# Side-chain replacements in a minibinder against a Eubacteriales phosphoesterase

Target phosphoesterase: MKILVVSDTHGYGEILEEIVKKENPIDVLIHCGDIEGQEDQIVSWAGCRTFMVSGNNDWGSDLPGQFFTSVGGCRIFATHGHRYQVYMGIDRLAAEAAKRGADICLFGHTHMPLIAEKNGVTVMNPGSLTYPRQEGRKPSYGIITGDKESGFSCEIRYVDKHSKT

Starting minibinder, 82 residues: MKKLTLKEALKRLKKLMEELVDMDPEERQKIQREEYEKIAERIKGLSKKEKKRVVRVMAMNVEDEEEFKEWVKEKFGIDLDQ

Predicted starting complex, target first:
Amino acid sequence: MKILVVSDTHGYGEILEEIVKKENPIDVLIHCGDIEGQEDQIVSWAGCRTFMVSGNNDWGSDLPGQFFTSVGGCRIFATHGHRYQVYMGIDRLAAEAAKRGADICLFGHTHMPLIAEKNGVTVMNPGSLTYPRQEGRKPSYGIITGDKESGFSCEIRYVDKHSKT
Amino acid sequence: MKKLTLKEALKRLKKLMEELVDMDPEERQKIQREEYEKIAERIKGLSKKEKKRVVRVMAMNVEDEEEFKEWVKEKFGIDLDQ
């Protein structure tokens, strides 16, 4: 199983179509929020099962603010993170995910890629495809691979910058 | 039986998921199954594209993925593995 995880595209998610083509085959796309009106476009670009949560900038969205579901045998808790004070660290988020029995917790909001182990949960922020805030400011996304038998792994991948010539 | 528009179905699902997130797994699973059956009946008149959008949101609160995939195929003719 292969899951593409993205976040914080802020209405400029067109690069996602290129990323999906590069990473195909993918089984599932998960968007961790701040989509800002591109929900239908993201579904079209993904071409696969697509899960999305609303972020703090997704006013009037029909999307839930968080979810907890099973994907390929992996128990995933996903939220944008703004309700868990993720700028102060992941302690509250990881505790909530552990309480629910999650294997993986996904969030966004900070625009900074992160993978950490806490309370028996793998916590990942894929960073932002459009407005990265970490050193180097490369757009980033997450990849989850594996299966129930072998276990799951999380990875941050970066988008290569095009040379201007 | 009252039919739902796409917008009404999605609004109902959003509210349901907000209520279910804090419940224990067994109670959540029982209520979710009951409400999903009701919604499935009320959206029979929607297009396949609209049904796929509803199913996409339904998949976001599923404890037993294989059971859900079988149910979706039975109710909507949608194969989530394809």

The site centred on target strand residues T50 to M52 and F67 to V71, flanked by the loop from S61 to Q66 and by helix residues D40, V43, E96 and R100. The binder approached it mainly through helix 1, helix 3 and the loops following them.

All structures and outcomes here were computed, so they are plausible but unverified predictions. Each design was made from, and compared with, the best one so far, called the template.

## R56W

R56W improved predicted affinity for the target. In binder helix 3, the arginine had rested against target V43 and T50. The tryptophan kept V43 and exchanged T50 for C48 and R49, probably because a broad ring suits nonpolar surface and can lie along an arginine side chain. Elsewhere, binder K7 gained a salt bridge to target D62, while binder L10 drew back from it. This design became the template.

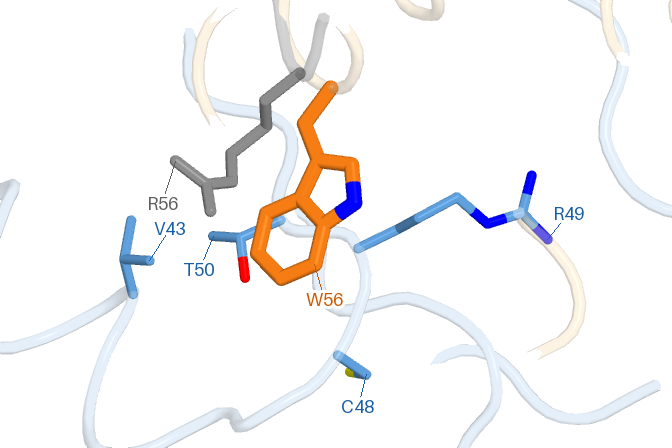
R56W with target V43, C48, R49 and T50; close-ups show the old side chain in gray, the new one in orange and target residues in blue. The close-ups each come from a single predicted structure, whose polar contacts are dashed; only those that persist from model to model count as bonds in the text.

## L10M

With L10M, predicted binding was greatly diminished. The leucine, in binder helix 1, only grazed target D62, yet the methionine design could not be placed reliably on the target. So slight a contact does not explain the result; the leucine's shape may matter within the binder itself.

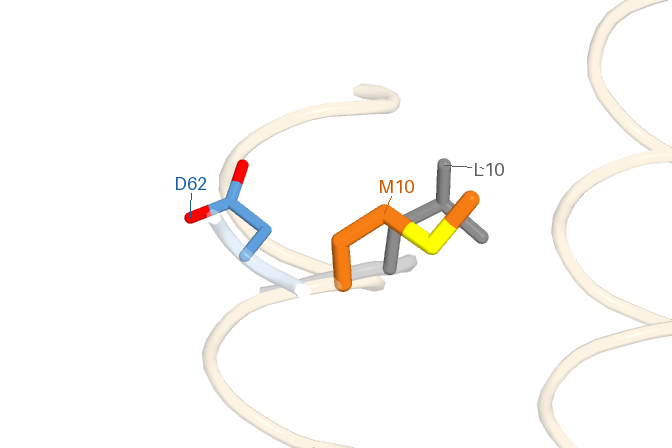
L10M beside target D62.

## V21E

Taken on its own, V21E appeared roughly binding-neutral in the model. The valine, at the end of binder helix 1, had just brushed target Q66 and R100. Glutamate lay against Q66 and hydrogen-bonded to it, but an exposed hydrogen bond may only repay the cost of displacing water. The template kept V21.

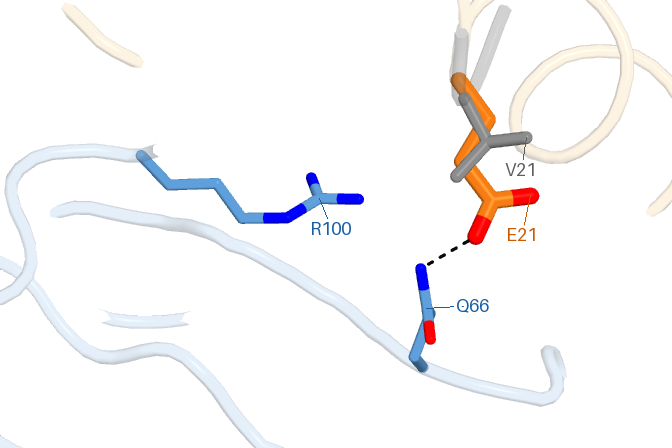
V21E with target Q66 and R100.

## K14S

The predicted outcome for K14S, relative to the template, was a large loss. From binder helix 1, the lysine had stretched along target D62 and L63 and hydrogen-bonded to the backbone of S61. The serine design had no dependable binding pose. Serine is probably too short for these contacts, and it offers no positive charge beside the acidic D62.

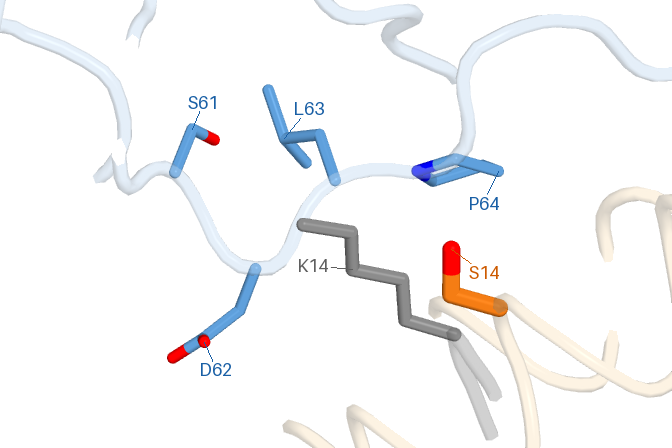
K14S with target S61, D62, L63 and P64.

## N61R

N61R left the binder's predicted hold on the target much looser. The asparagine sat in the binder loop after helix 3, in marginal contact with target F68 and T69. With arginine, the model found no convincing arrangement of the complex. The contacts give little explanation, though asparagine tolerates unusual backbone angles and may help shape this loop.

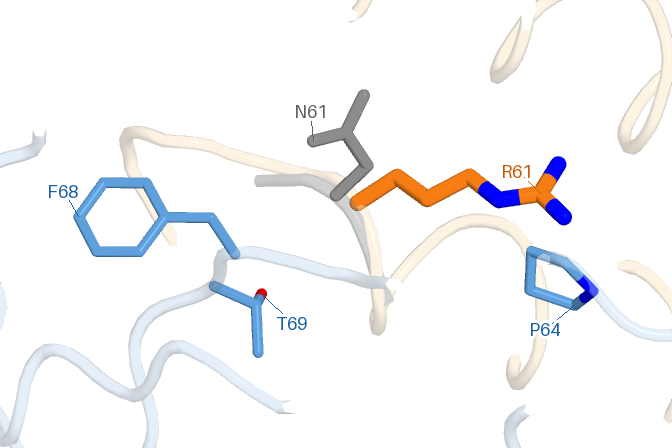
N61R overlaid on the template's pose, with target P64, F68 and T69.

## V62T

In the V62T variant, predicted recognition of the target was poorer. Both residues, in the same binder loop, used their backbone to hydrogen-bond with target T69 and S70, so no lost contact accounts for this. Threonine has nearly valine's shape with a hydroxyl in place of a methyl, which suggests that the position prefers a nonpolar side chain. Valine stayed.

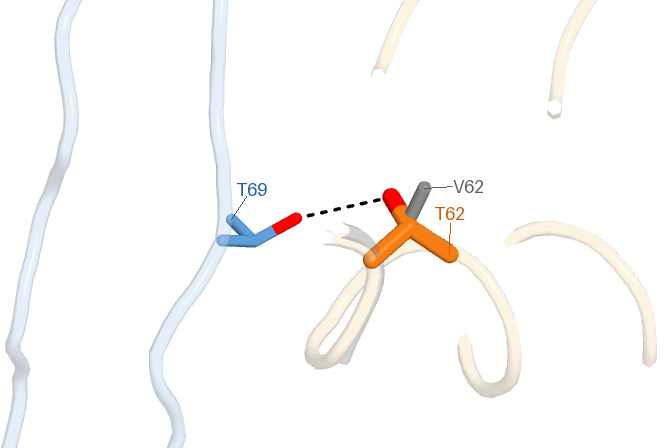
V62T beside target T69.

## M60Q

M60Q sharply weakened predicted affinity. The methionine, at the end of binder helix 3, had nestled among target F51, M52, P64 and F67, and the glutamine design gave no trustworthy pose. The two side chains are similar in length, so polarity is the likely problem: an amide gives up water in such a greasy patch and finds little to bond with.

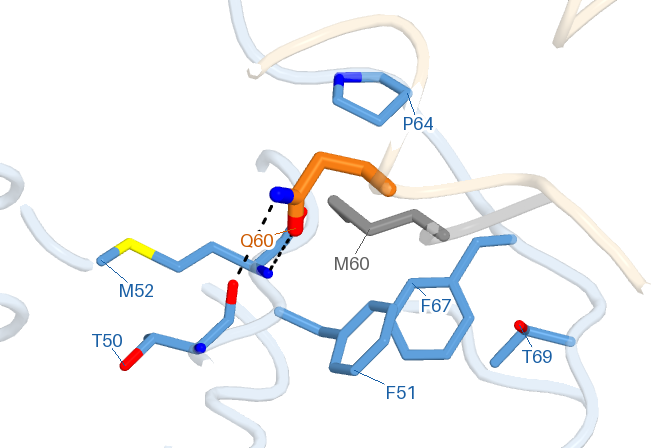
M60Q with target T50, F51, M52, P64, F67 and T69.

## N61V

In the presence of N61V, modelled binding was much reduced. The binder's light contact with target F68 and T69 gave way to an uncertain pose, as it had with arginine. Since a small nonpolar residue and a long charged one both fared badly, losing the asparagine may have mattered more than what replaced it.

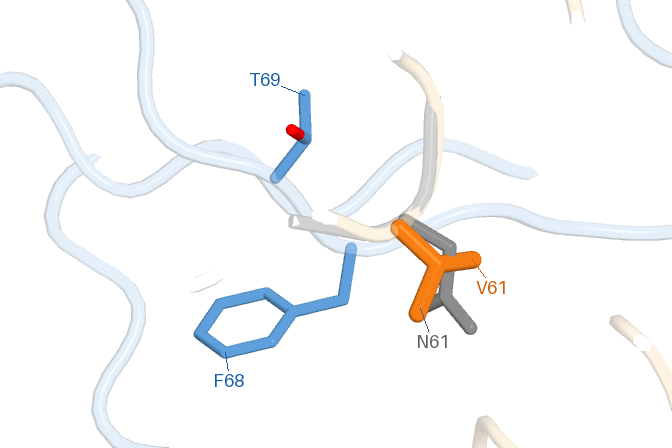
N61V with target F68 and T69.

## L10A

By itself, L10A was predicted to strongly disfavor binding. Binder L10 had hardly reached target D62, but the alanine design could not be docked with confidence. Together with the methionine result, this suggests that leucine supports the packing of helix 1 in a way that neither a flexible chain nor a small one reproduces.

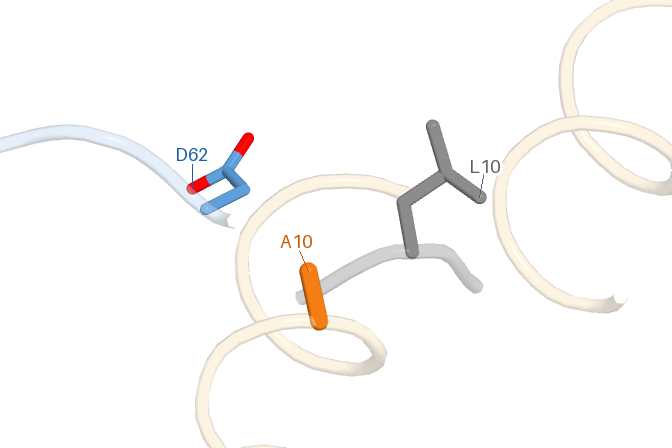
L10A beside target D62.

## K11L

Against the template, K11L was a wash in predicted binding. Lysine and leucine both leaned on target D62 from binder helix 1, and binder L10 also settled against D62 in the variant. The lysine had formed no salt bridge there, so its hydrocarbon stem may have been doing a job that leucine could match. The replacement was not kept.

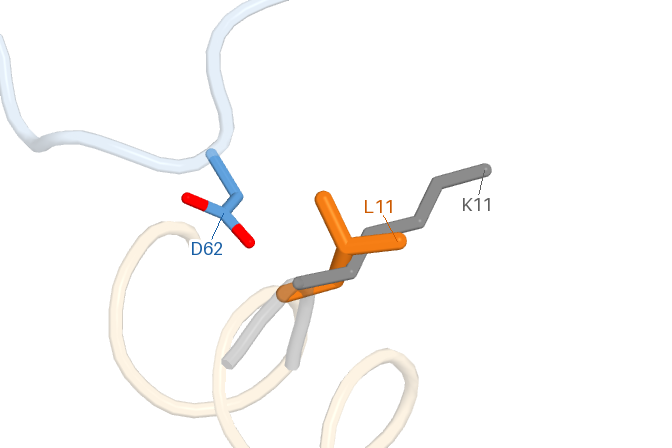
K11L beside target D62.

## V21F

V21F made the predicted hold on the target much tighter. Where the binder's valine had skimmed target Q66 and R100, phenylalanine packed against both, reached F67 and F77, and made a backbone hydrogen bond to R100. The ring apparently filled an aromatic-lined space that valine was too short to use and glutamate had not reached into. The template now carried W56 and F21.

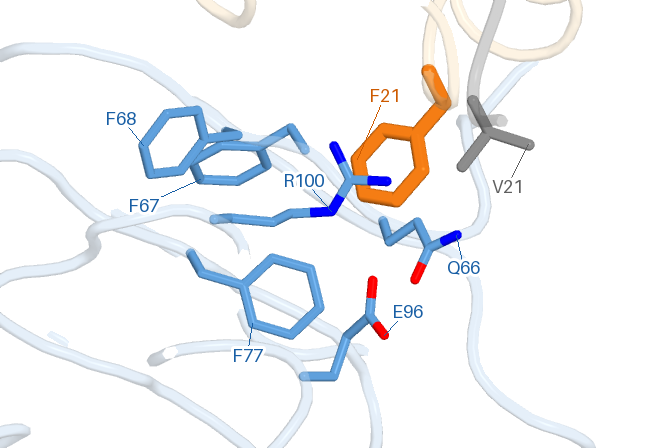
V21F with target Q66, F67, F68, F77, E96 and R100.

## N61E

With N61E, the target was recognized less well in the prediction. Glutamate made more definite contacts than the binder's asparagine had, touching target F67 and hydrogen-bonding to the backbone of F68. Those additions did not translate into a benefit, which again fits a role for asparagine in shaping the loop. N61 was retained.

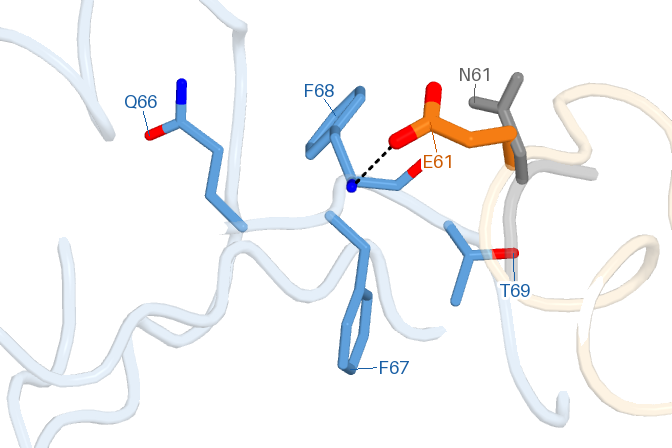
N61E with target Q66, F67, F68 and T69.

## W56R

W56R, which restored the original arginine, greatly weakened predicted affinity. The side chain returned to target V43 and T50, giving up C48 and R49. Binder L10 regained target D62, but the salt bridge from binder K7 to D62 disappeared, as did packing of binder R53 on target V43 and binder L80 on target R49. Tryptophan thus still mattered with F21 present, perhaps by seating the whole binder more favorably, and it stayed.

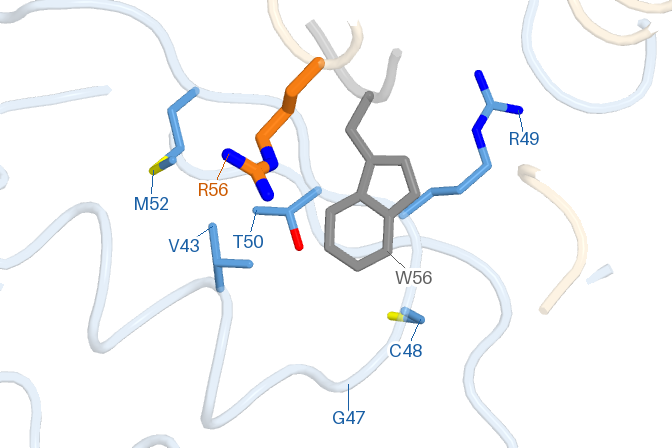
W56R with target V43, G47, C48, R49, T50 and M52.

## A59H

With A59H in place, modelled binding was enhanced. The alanine in binder helix 3 had touched target F51 and made a backbone hydrogen bond to T69. Histidine preserved both, added packing on R49 and V71, and hydrogen-bonded to R49 and the backbone of S70. A ring with polar nitrogens seems well matched to this mixed surface.

The neighbors shifted too. Binder E65 lost its salt bridge to target R49 but gained contact with S70 and a hydrogen bond to the G73 backbone. Binder L80 made a backbone hydrogen bond to R49, and binder K69 no longer sat near that like charge. This design became the template.

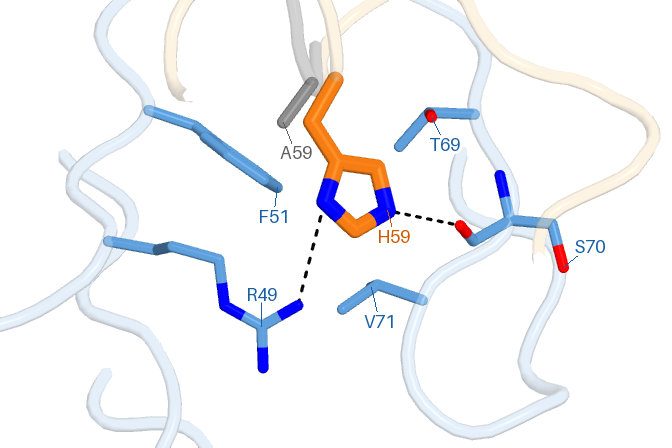
A59H with target R49, F51, T69, S70 and V71.

## R28D

As a single replacement, R28D appeared strongly unfavorable for predicted binding. The arginine in binder helix 2 lay near target R100, so reversing its charge might have been expected to relieve repulsion. Instead, the aspartate design had no credible pose. The interface contacts do not explain this; arginine may help stabilize the binder's own fold.

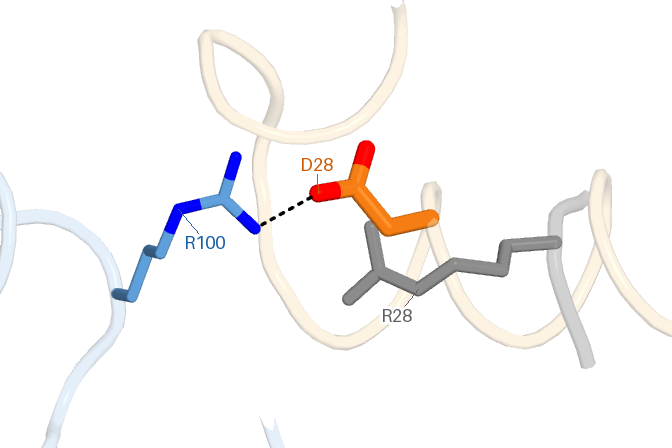
R28D beside target R100.

## The resulting design

The best design combined R56W, V21F and A59H. Its predicted binding was far better than that of the starting design, and its interface was modelled with confidence.

Final sequence: MKKLTLKEALKRLKKLMEELFDMDPEERQKIQREEYEKIAERIKGLSKKEKKRVVWVMHMNVEDEEEFKEWVKEKFGIDLDQ

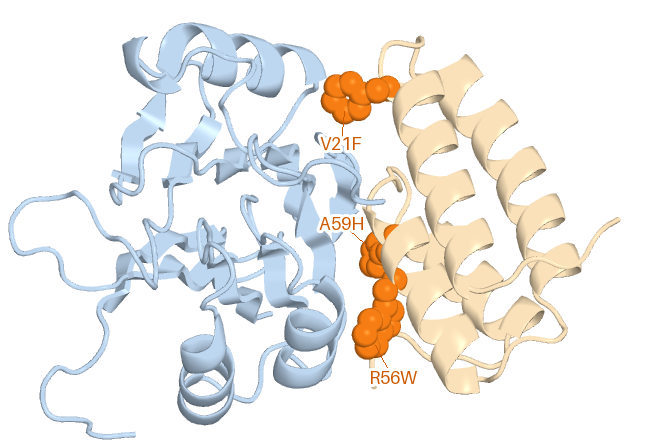
The whole final complex, with the target in pale blue, the binder in pale orange and the side chains that differ from the start as orange spheres.

## What this target wants from a binder

The predictions favor a nonpolar anchor with rings around it. Binder M60 provided the anchor among target F51, M52, P64 and F67. Binder position 21 favored phenylalanine reaching target F67 and F77, position 56 tryptophan against V43, C48 and R49, and position 59 histidine, which both packed and hydrogen-bonded between R49 and the strand at T69 to V71.

At the edge, the predictions favor a long, basic side chain such as binder K14 along target S61 to L63, while position 11 accepted either lysine or leucine. Binder V62 bonded to target T69 and S70 through its backbone and did better than its polar look-alike.

The predictions argue against polar replacements at binder positions 60 and 62, shortening K14, or returning arginine to position 56. They also favor keeping binder L10, N61 and R28, where every replacement tried did worse despite slight or seemingly unfavorable original contacts. An added hydrogen bond or a better apparent charge match was not enough by itself; the predicted gains came from rings that extended the packing against the target.